User: The target is an N-acetyltransferase from Sphingosinicella.

Target sequence: MIADARDAEAAGAIIARAFHDDPVNRWVFGSRPMAPTFTALARHLYLVRGFGHVAGADGATLWLMNARDKDAGLIATLKVAGALGLSAGLGAMRRGLALDAVFSKAHPPQPHAFLFAVGVVPEAQGKGLGGALIRAGLQRVDAAGLPCYLESTKERNLPLYRHFGFQDLPRLEAPRGCPPVWPMWRPARAA

Starting binder: MTDAEVLHAFFKVAFRAWYRENVGDDLAAFERDWDTNSPALQRFRRTLLEDFGIDLNERGELR

The predicted pose of the binder on its target:
Amino acid sequence: MIADARDAEAAGAIIARAFHDDPVNRWVFGSRPMAPTFTALARHLYLVRGFGHVAGADGATLWLMNARDKDAGLIATLKVAGALGLSAGLGAMRRGLALDAVFSKAHPPQPHAFLFAVGVVPEAQGKGLGGALIRAGLQRVDAAGLPCYLESTKERNLPLYRHFGFQDLPRLEAPRGCPPVWPMWRPARAA
Amino acid sequence: MTDAEVLHAFFKVAFRAWYRENVGDDLAAFERDWDTNSPALQRFRRTLLEDFGIDLNERGELR
Repeated sequence: MIADARDAEAAGAIIARAFHDDPVNRWVFGSRPMAPTFTALARHLYLVRGFGHVAGADGATLWLMNARDKDAGLIATLKVAGALGLSAGLGAMRRGLALDAVFSKAHPPQPHAFLFAVGVVPEAQGKGLGGALIRAGLQRVDAAGLPCYLESTKERNLPLYRHFGFQDLPRLEAPRGCPPVWPMWRPARAA
Repeated sequence: MTDAEVLHAFFKVAFRAWYRENVGDDLAAFERDWDTNSPALQRFRRTLLEDFGIDLNERGELR
């Protein structure tokens, strides 16, 4: 059921479908397509420097074992921003840049893993797939003895993350007009 | 923000990514090199033009 993510387009499509009603991503993208941007993120950053999992066509996650790897090189930066600008326009690029600036400053300074995205398509929600996907990624994080960081864009997901040991951090000061974002921190598991 | 300002902000982000790979990680030096027609900015502009066909002026603005 849970498998390694190997197809960036498939992972990007799943995440885009899962995020169709996500308040923050709707603010960034408006009514424009999300899939090209999440595909570019998977293809040029997360599946290259990090890893992901899929639950068939129903769910996907994207992770970094080293959160500093989110600072992509020139080529990845151009590919991702190009996908965003070409598919969703310069307004989406402006909002994405503003959000990225806030997120980059919010990362704790300690070495840590990063859960970038958890997506379950609407028709598969409520069946524990998100939890199964998170559990699979955290097995790798725990084997490495690392803490983990995430930024939730949905208040409804906070109890799920708390179940896995994530603790609330102070809310981010989101860009003007952006819905709230909840950063969370999971301390390293004792060996 | 105007379209030009959005692109200018984006190219600063791209320069930061390039700068880490090619110069170093000193934030103050990066900011100075972006704000002047520094040798680093000239190299970045040349890379964008030659490798990607993107033509920026000495202020990091799309021509």

Reply: Every structure and outcome here is a computed prediction, with no binding measurements behind it.

User: Do D3A, A9E and A17L together improve or worsen predicted binding?

Reply: They worsen it greatly, leaving no reliable pose. In the binder's first helix, Asp3 rests on target Leu90, Ala9 grazes target Leu97, and Ala17 lies against target Gly73. Leucine may crowd that close approach to glycine, but the changes cannot be judged separately.

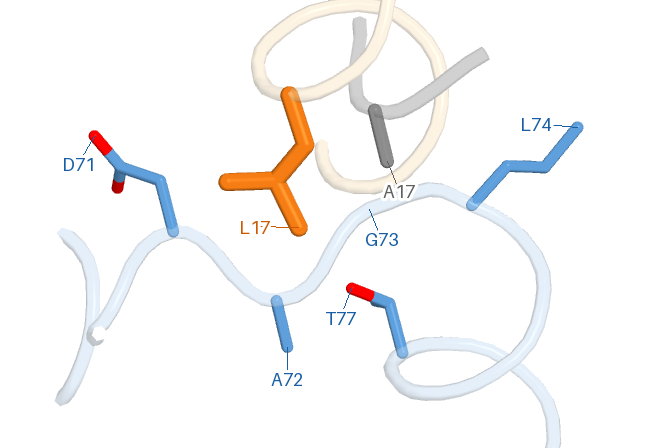
A17L beside target Asp71, Gly73 and Leu74, with the old side chain gray, the new one orange and target residues blue. These views use one predicted model apiece and draw its polar contacts as dashes; the text counts only contacts that most of the models share.

User: Does the L7N, F52I variant hold onto the target as well as the starting design?

Reply: No, its predicted hold is far weaker, and the model cannot place it confidently. Binder Leu7 meets target Leu90, while Phe52, in the third helix, meets target Leu78. Polar asparagine and shorter isoleucine probably cover these greasy residues poorly.

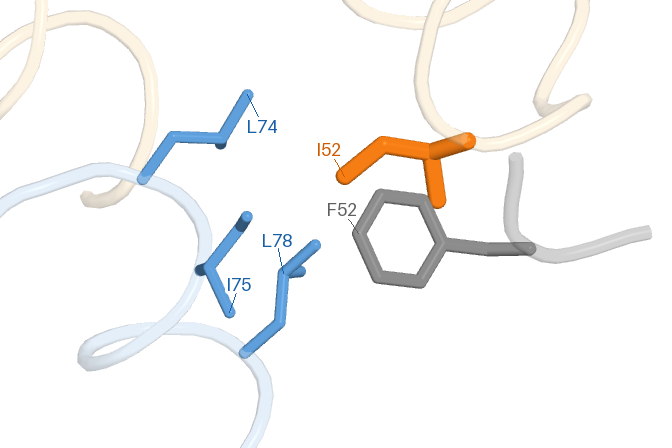
F52I with target Leu74, Ile75 and Leu78.

User: Do V6M and F52K leave binding intact?

Reply: No, they badly impair predicted binding, and no dependable pose emerges. Binder Val6 originally nestles against target Met93 and Arg94. Methionine may fit awkwardly there, or lysine's charge may be unwelcome beside target Leu78.

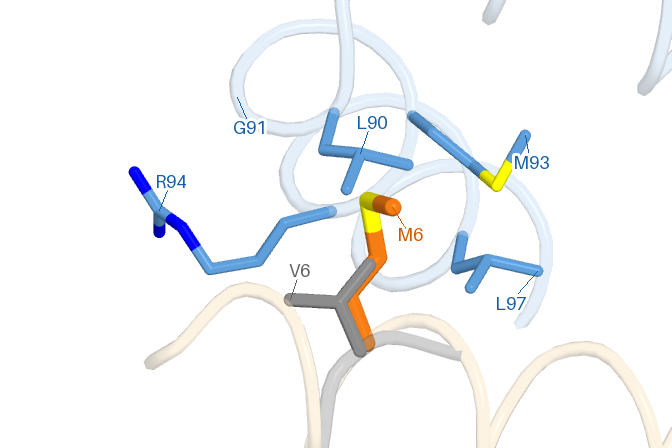
V6M, laid onto the earlier design's pose, near target Leu90, Met93 and Arg94.

User: Will E21Q with L48I let the binder engage more strongly?

Reply: No, far less strongly in the prediction, with its placement uncertain. Binder Glu21 hydrogen-bonds to the backbone of target Leu74, and binder Leu48 packs against that same leucine. Removing the charge and moving the side-chain branch could each disturb this grip.

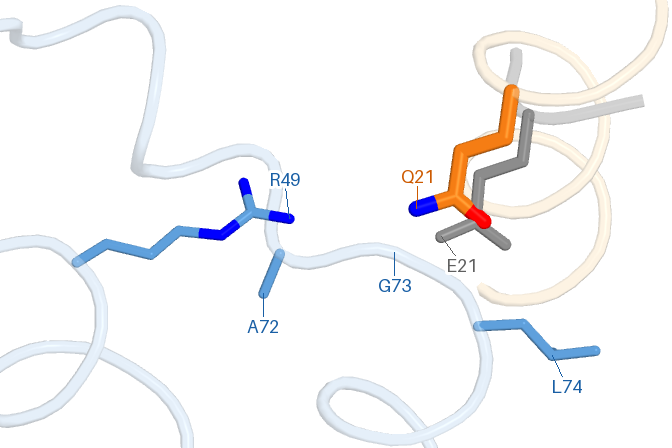
E21Q with target Arg49, Gly73 and Leu74.

User: Claim: the F10H, A14L variant and the incumbent bind about equally. True or false?

Reply: False; the variant is predicted to bind far worse, without a settled pose. Binder Phe10 covers target Leu78, Ala81 and Met93, a nonpolar patch that probably suits histidine poorly. Binder Ala14 only brushes target Leu74, Thr77 and Leu78, yet there may be no room for leucine.

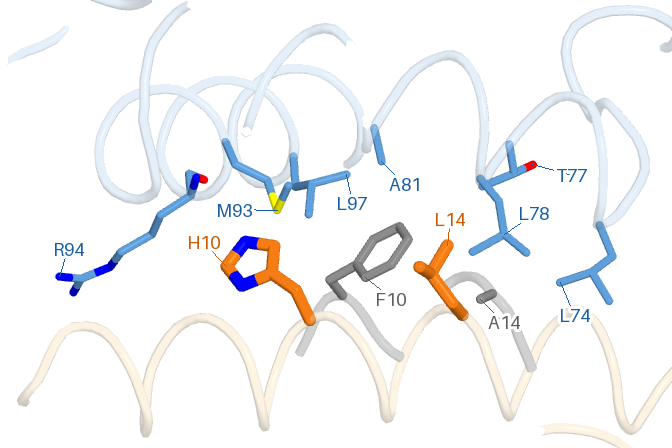
F10H and A14L among target Leu74, Leu78, Ala81 and Met93.

User: Does the binder bind better with L41Y, Q42R and L48M?

Reply: Yes, it is predicted to, and this becomes the incumbent. All lie in the third helix, where positions 41 and 42 make no lasting target contact before or after. Met48 keeps the contact with target Leu74 and also reaches Leu78. Binder Phe52 gains target Leu74 as binder Phe44 loses it. Flexible methionine may mould better to these leucines, though its contribution is not isolated.

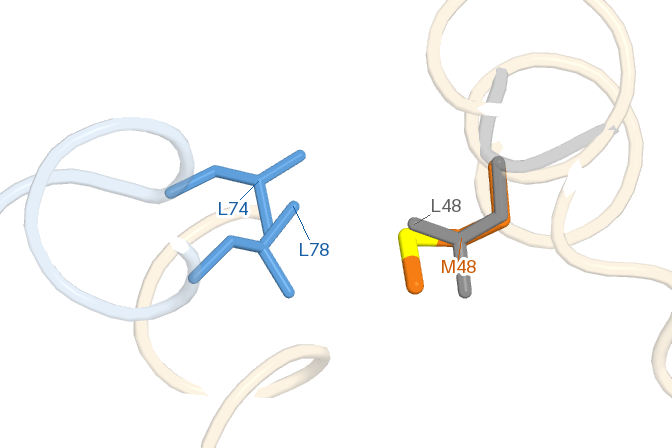
L48M with target Leu74 and Leu78.

User: Do M1L, A14M and A17L improve or worsen things?

Reply: They worsen predicted binding sharply, and the pose becomes unreliable. Binder Met1, at the chain's tip, leans on target Arg94, which leucine may reach less easily. Enlarging both target-facing alanines could also push the first helix away.

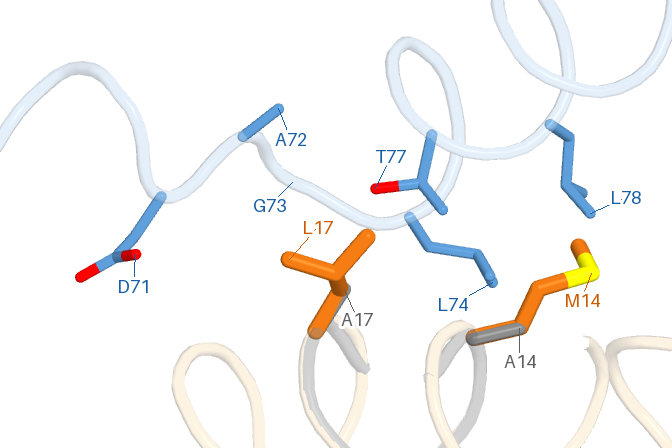
A17L and A14M, laid onto the earlier design's pose, near target Gly73, Leu74 and Thr77.

User: Does the A9W, F10S, A14Y variant hold on as well as the incumbent?

Reply: No, it is expected to hold far less well, with no trustworthy pose. Serine gives up binder Phe10's hydrophobic cover of target Leu78, Ala81 and Met93. Large rings at the former alanines apparently cannot compensate and may add crowding.

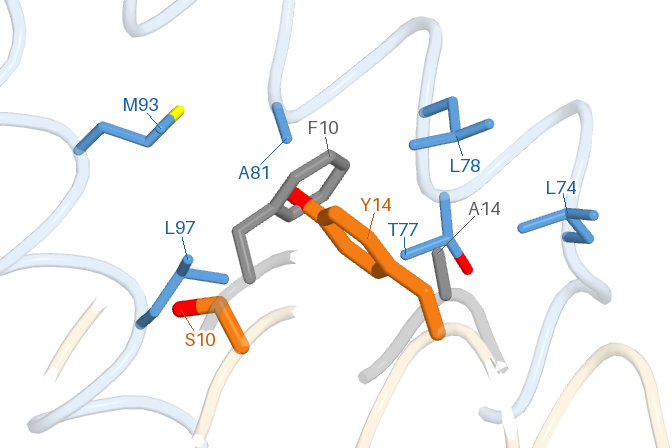
A14Y and F10S with target Leu74, Leu78, Ala81 and Met93.

User: Do V13F and R20I leave binding intact?

Reply: No, modelled binding suffers heavily, and the binder has no clear placement. In the incumbent's first helix, Val13 touches target Leu97 and Arg20 forms a salt bridge with target Asp71. Isoleucine cannot make that bridge, and phenylalanine may be too bulky.

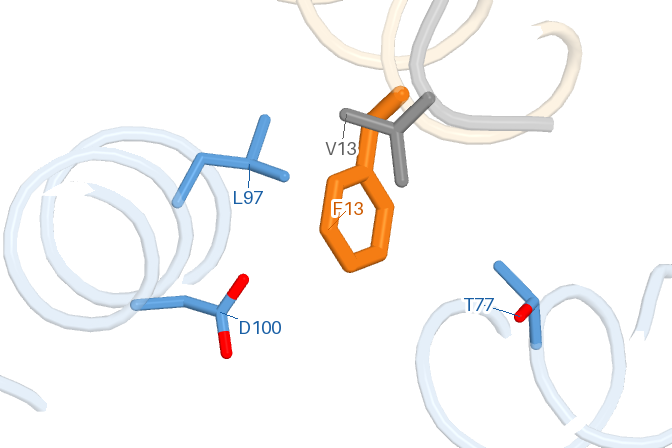
V13F near target Thr77, Leu97 and Asp100.

User: Will F10M with L27A make the binder engage more strongly?

Reply: Yes, far more strongly by prediction, so both are carried forward. Binder Met10 keeps target Ala81 and Met93 but gives up Leu78. Position 27, in the second helix, has no consistent target contact either way. A pliable hydrophobic chain may seat the first helix better, but the contacts do not explain so large a gain, and either change could be responsible.

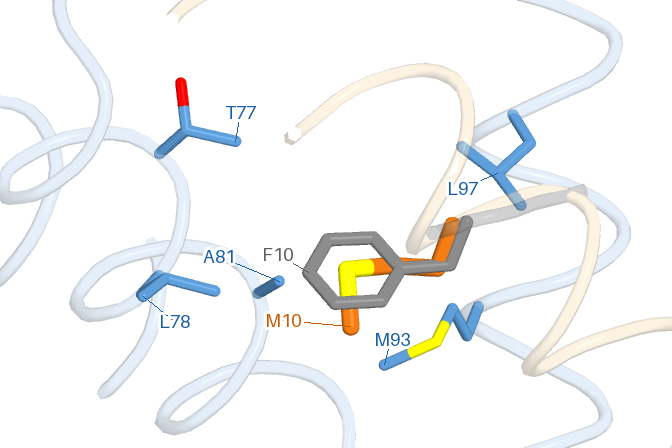
F10M with target Leu78, Ala81 and Met93.

User: Claim: adding H8R and V13K leaves binding about equal. True or false?

Reply: False; predicted binding is better, making this the incumbent. Binder Val13 by now only skims target Thr77 and Leu97, whereas Lys13 lies against Thr77 and forms a salt bridge with target Asp100. That pairing plausibly helps, although binder Arg8, which like His8 makes no stable target contact, could contribute indirectly.

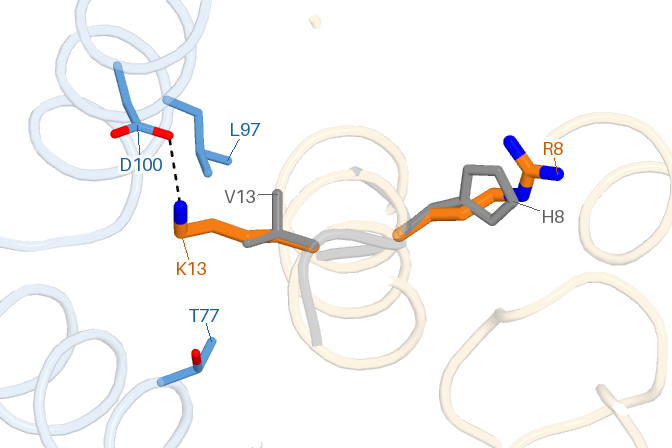
V13K and H8R, shown with target Thr77, Leu97 and Asp100.

User: Does it bind better with V6I and W18M?

Reply: No, far worse in the model. Binder Ile6 meets target Leu90, Met93 and Arg94 just as valine does, and binder Lys13 picks up target Leu97. However, binder Trp18 packs against target Leu74, which Met18 hardly reaches. Losing that broad ring is the likelier cause.

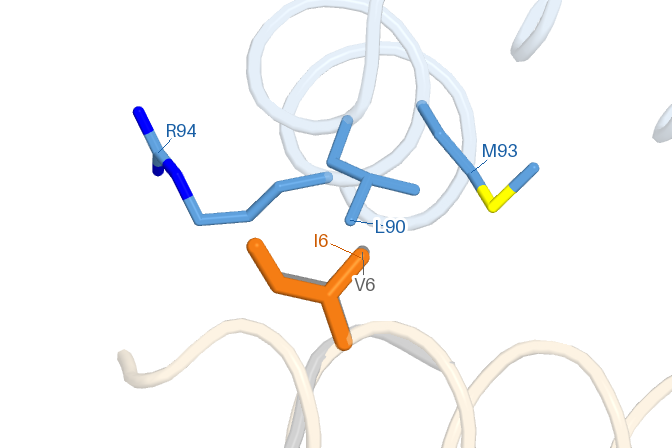
V6I against target Leu90, Met93 and Arg94.

User: Do R20H and F44L improve or worsen binding?

Reply: They are predicted to worsen it greatly. Shorter and mostly uncharged, binder His20 loses arginine's contact with target Asp71. Binder Leu44 packs on target Leu74, which Phe44 only grazes. Binder Met10 and Lys13 gain target Leu78 and Leu97 respectively, and binder Glu21 forms a salt bridge with target Arg49. These additions apparently cannot offset losing the arginine, or perhaps the ring's support of the binder's fold.

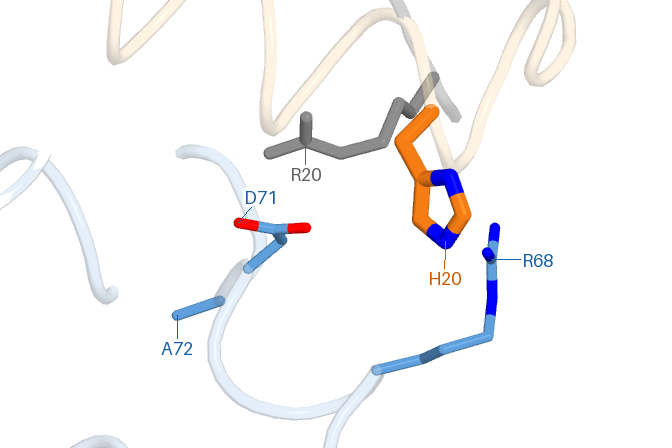
R20H near target Arg68, Asp71 and Ala72.

User: Does the A17Y, R20K variant hold on as well?

Reply: No, its computed hold is much weaker. Binder Tyr17 extends beyond target Gly73 to Asp71 and Thr77, Lys20 makes a salt bridge with that Asp71, and Met10 gains target Leu78. But the incumbent's salt bridge between binder Asp25 and target Arg68 disappears. Tyrosine's bulk may shift the binder against this target loop.

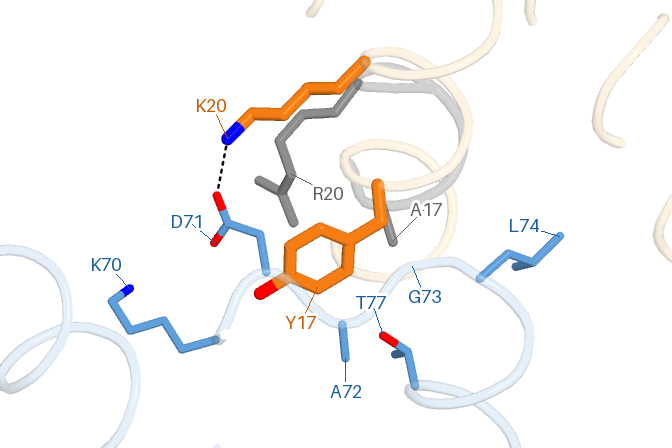
A17Y and R20K with target Asp71, Gly73 and Thr77.

User: Do M10Y, A14T and F52L leave binding intact?

Reply: No, predicted binding falls steeply, with no convincing pose. Tyrosine brings a rigid ring and a hydroxyl to where binder Met10 meets target Ala81 and Met93. Threonine enlarges Ala14, and leucine removes the Phe52 ring spanning target Leu74, Ile75 and Leu78. Any of these could spoil the fit.

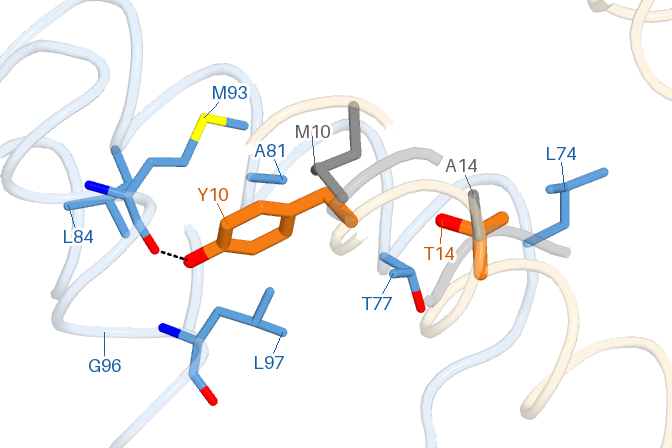
M10Y and A14T with target Leu74, Thr77, Ala81 and Met93.

User: Will V6A and D25K let it engage more strongly?

Reply: No, the prediction is far weaker engagement. Binder Ala6 keeps target Leu90 but loses Met93 and Arg94. In a binder loop, Lys25 cannot replace aspartate's salt bridge with the positive target Arg68. Both losses probably matter, and a new contact between binder Lys13 and target Leu97 does not make up for them.

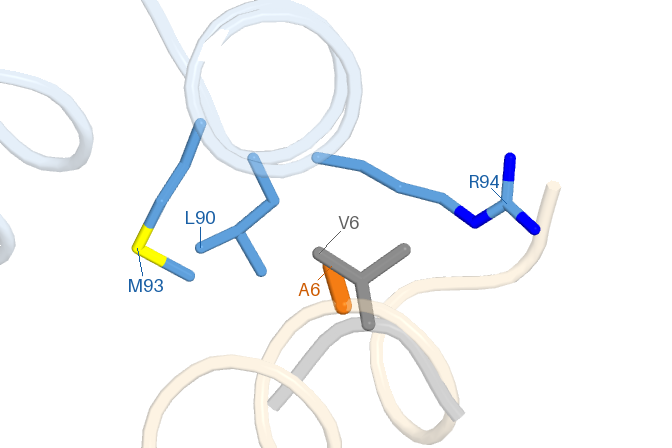
V6A with target Leu90, Met93 and Arg94.

User: Which design is best overall?

Reply: The one carrying H8R, F10M, V13K, L27A, L41Y, Q42R and L48M. It has a confidently modelled interface and is predicted to bind far better than the start.

Final binder: MTDAEVLRAMFKKAFRAWYRENVGDDAAAFERDWDTNSPAYRRFRRTMLEDFGIDLNERGELR

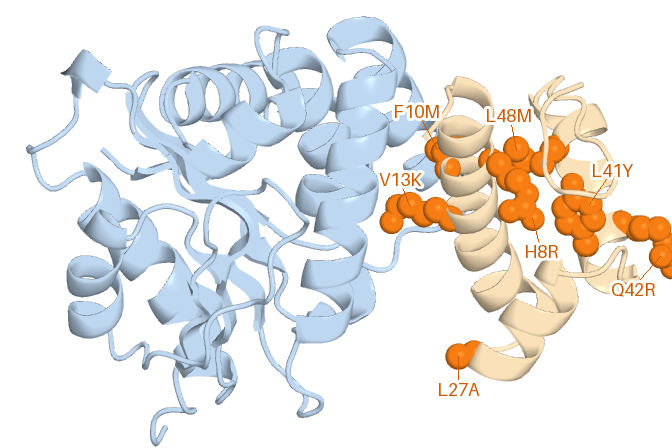
The whole final complex, with the target pale blue, the binder pale orange and side chains that differ from the start as orange spheres.

User: What does this target want from a binder?

Reply: The predictions favor a hydrophobic centre with matched charges around it. Binder Trp18, Met48 and Phe52 cover the target's Leu74, Ile75 and Leu78 patch, while binder Val6, Leu7 and Met10 cover the Ala81, Leu90 and Met93 region. Flexible methionine appears to suit positions 10 and 48, and aromatic rings 18 and 52. At the edges, they favor binder Lys13 opposite target Asp100, Arg20 beside target Asp71, and Asp25 opposite target Arg68.

They disfavor enlarging binder Ala14 or Ala17, shrinking Val6, placing polar groups at 7, 10 or 52, and giving up those edge charges. Extra contacts alone do not ensure better predicted binding. Because every variant combines changes, each single-position preference remains an inference.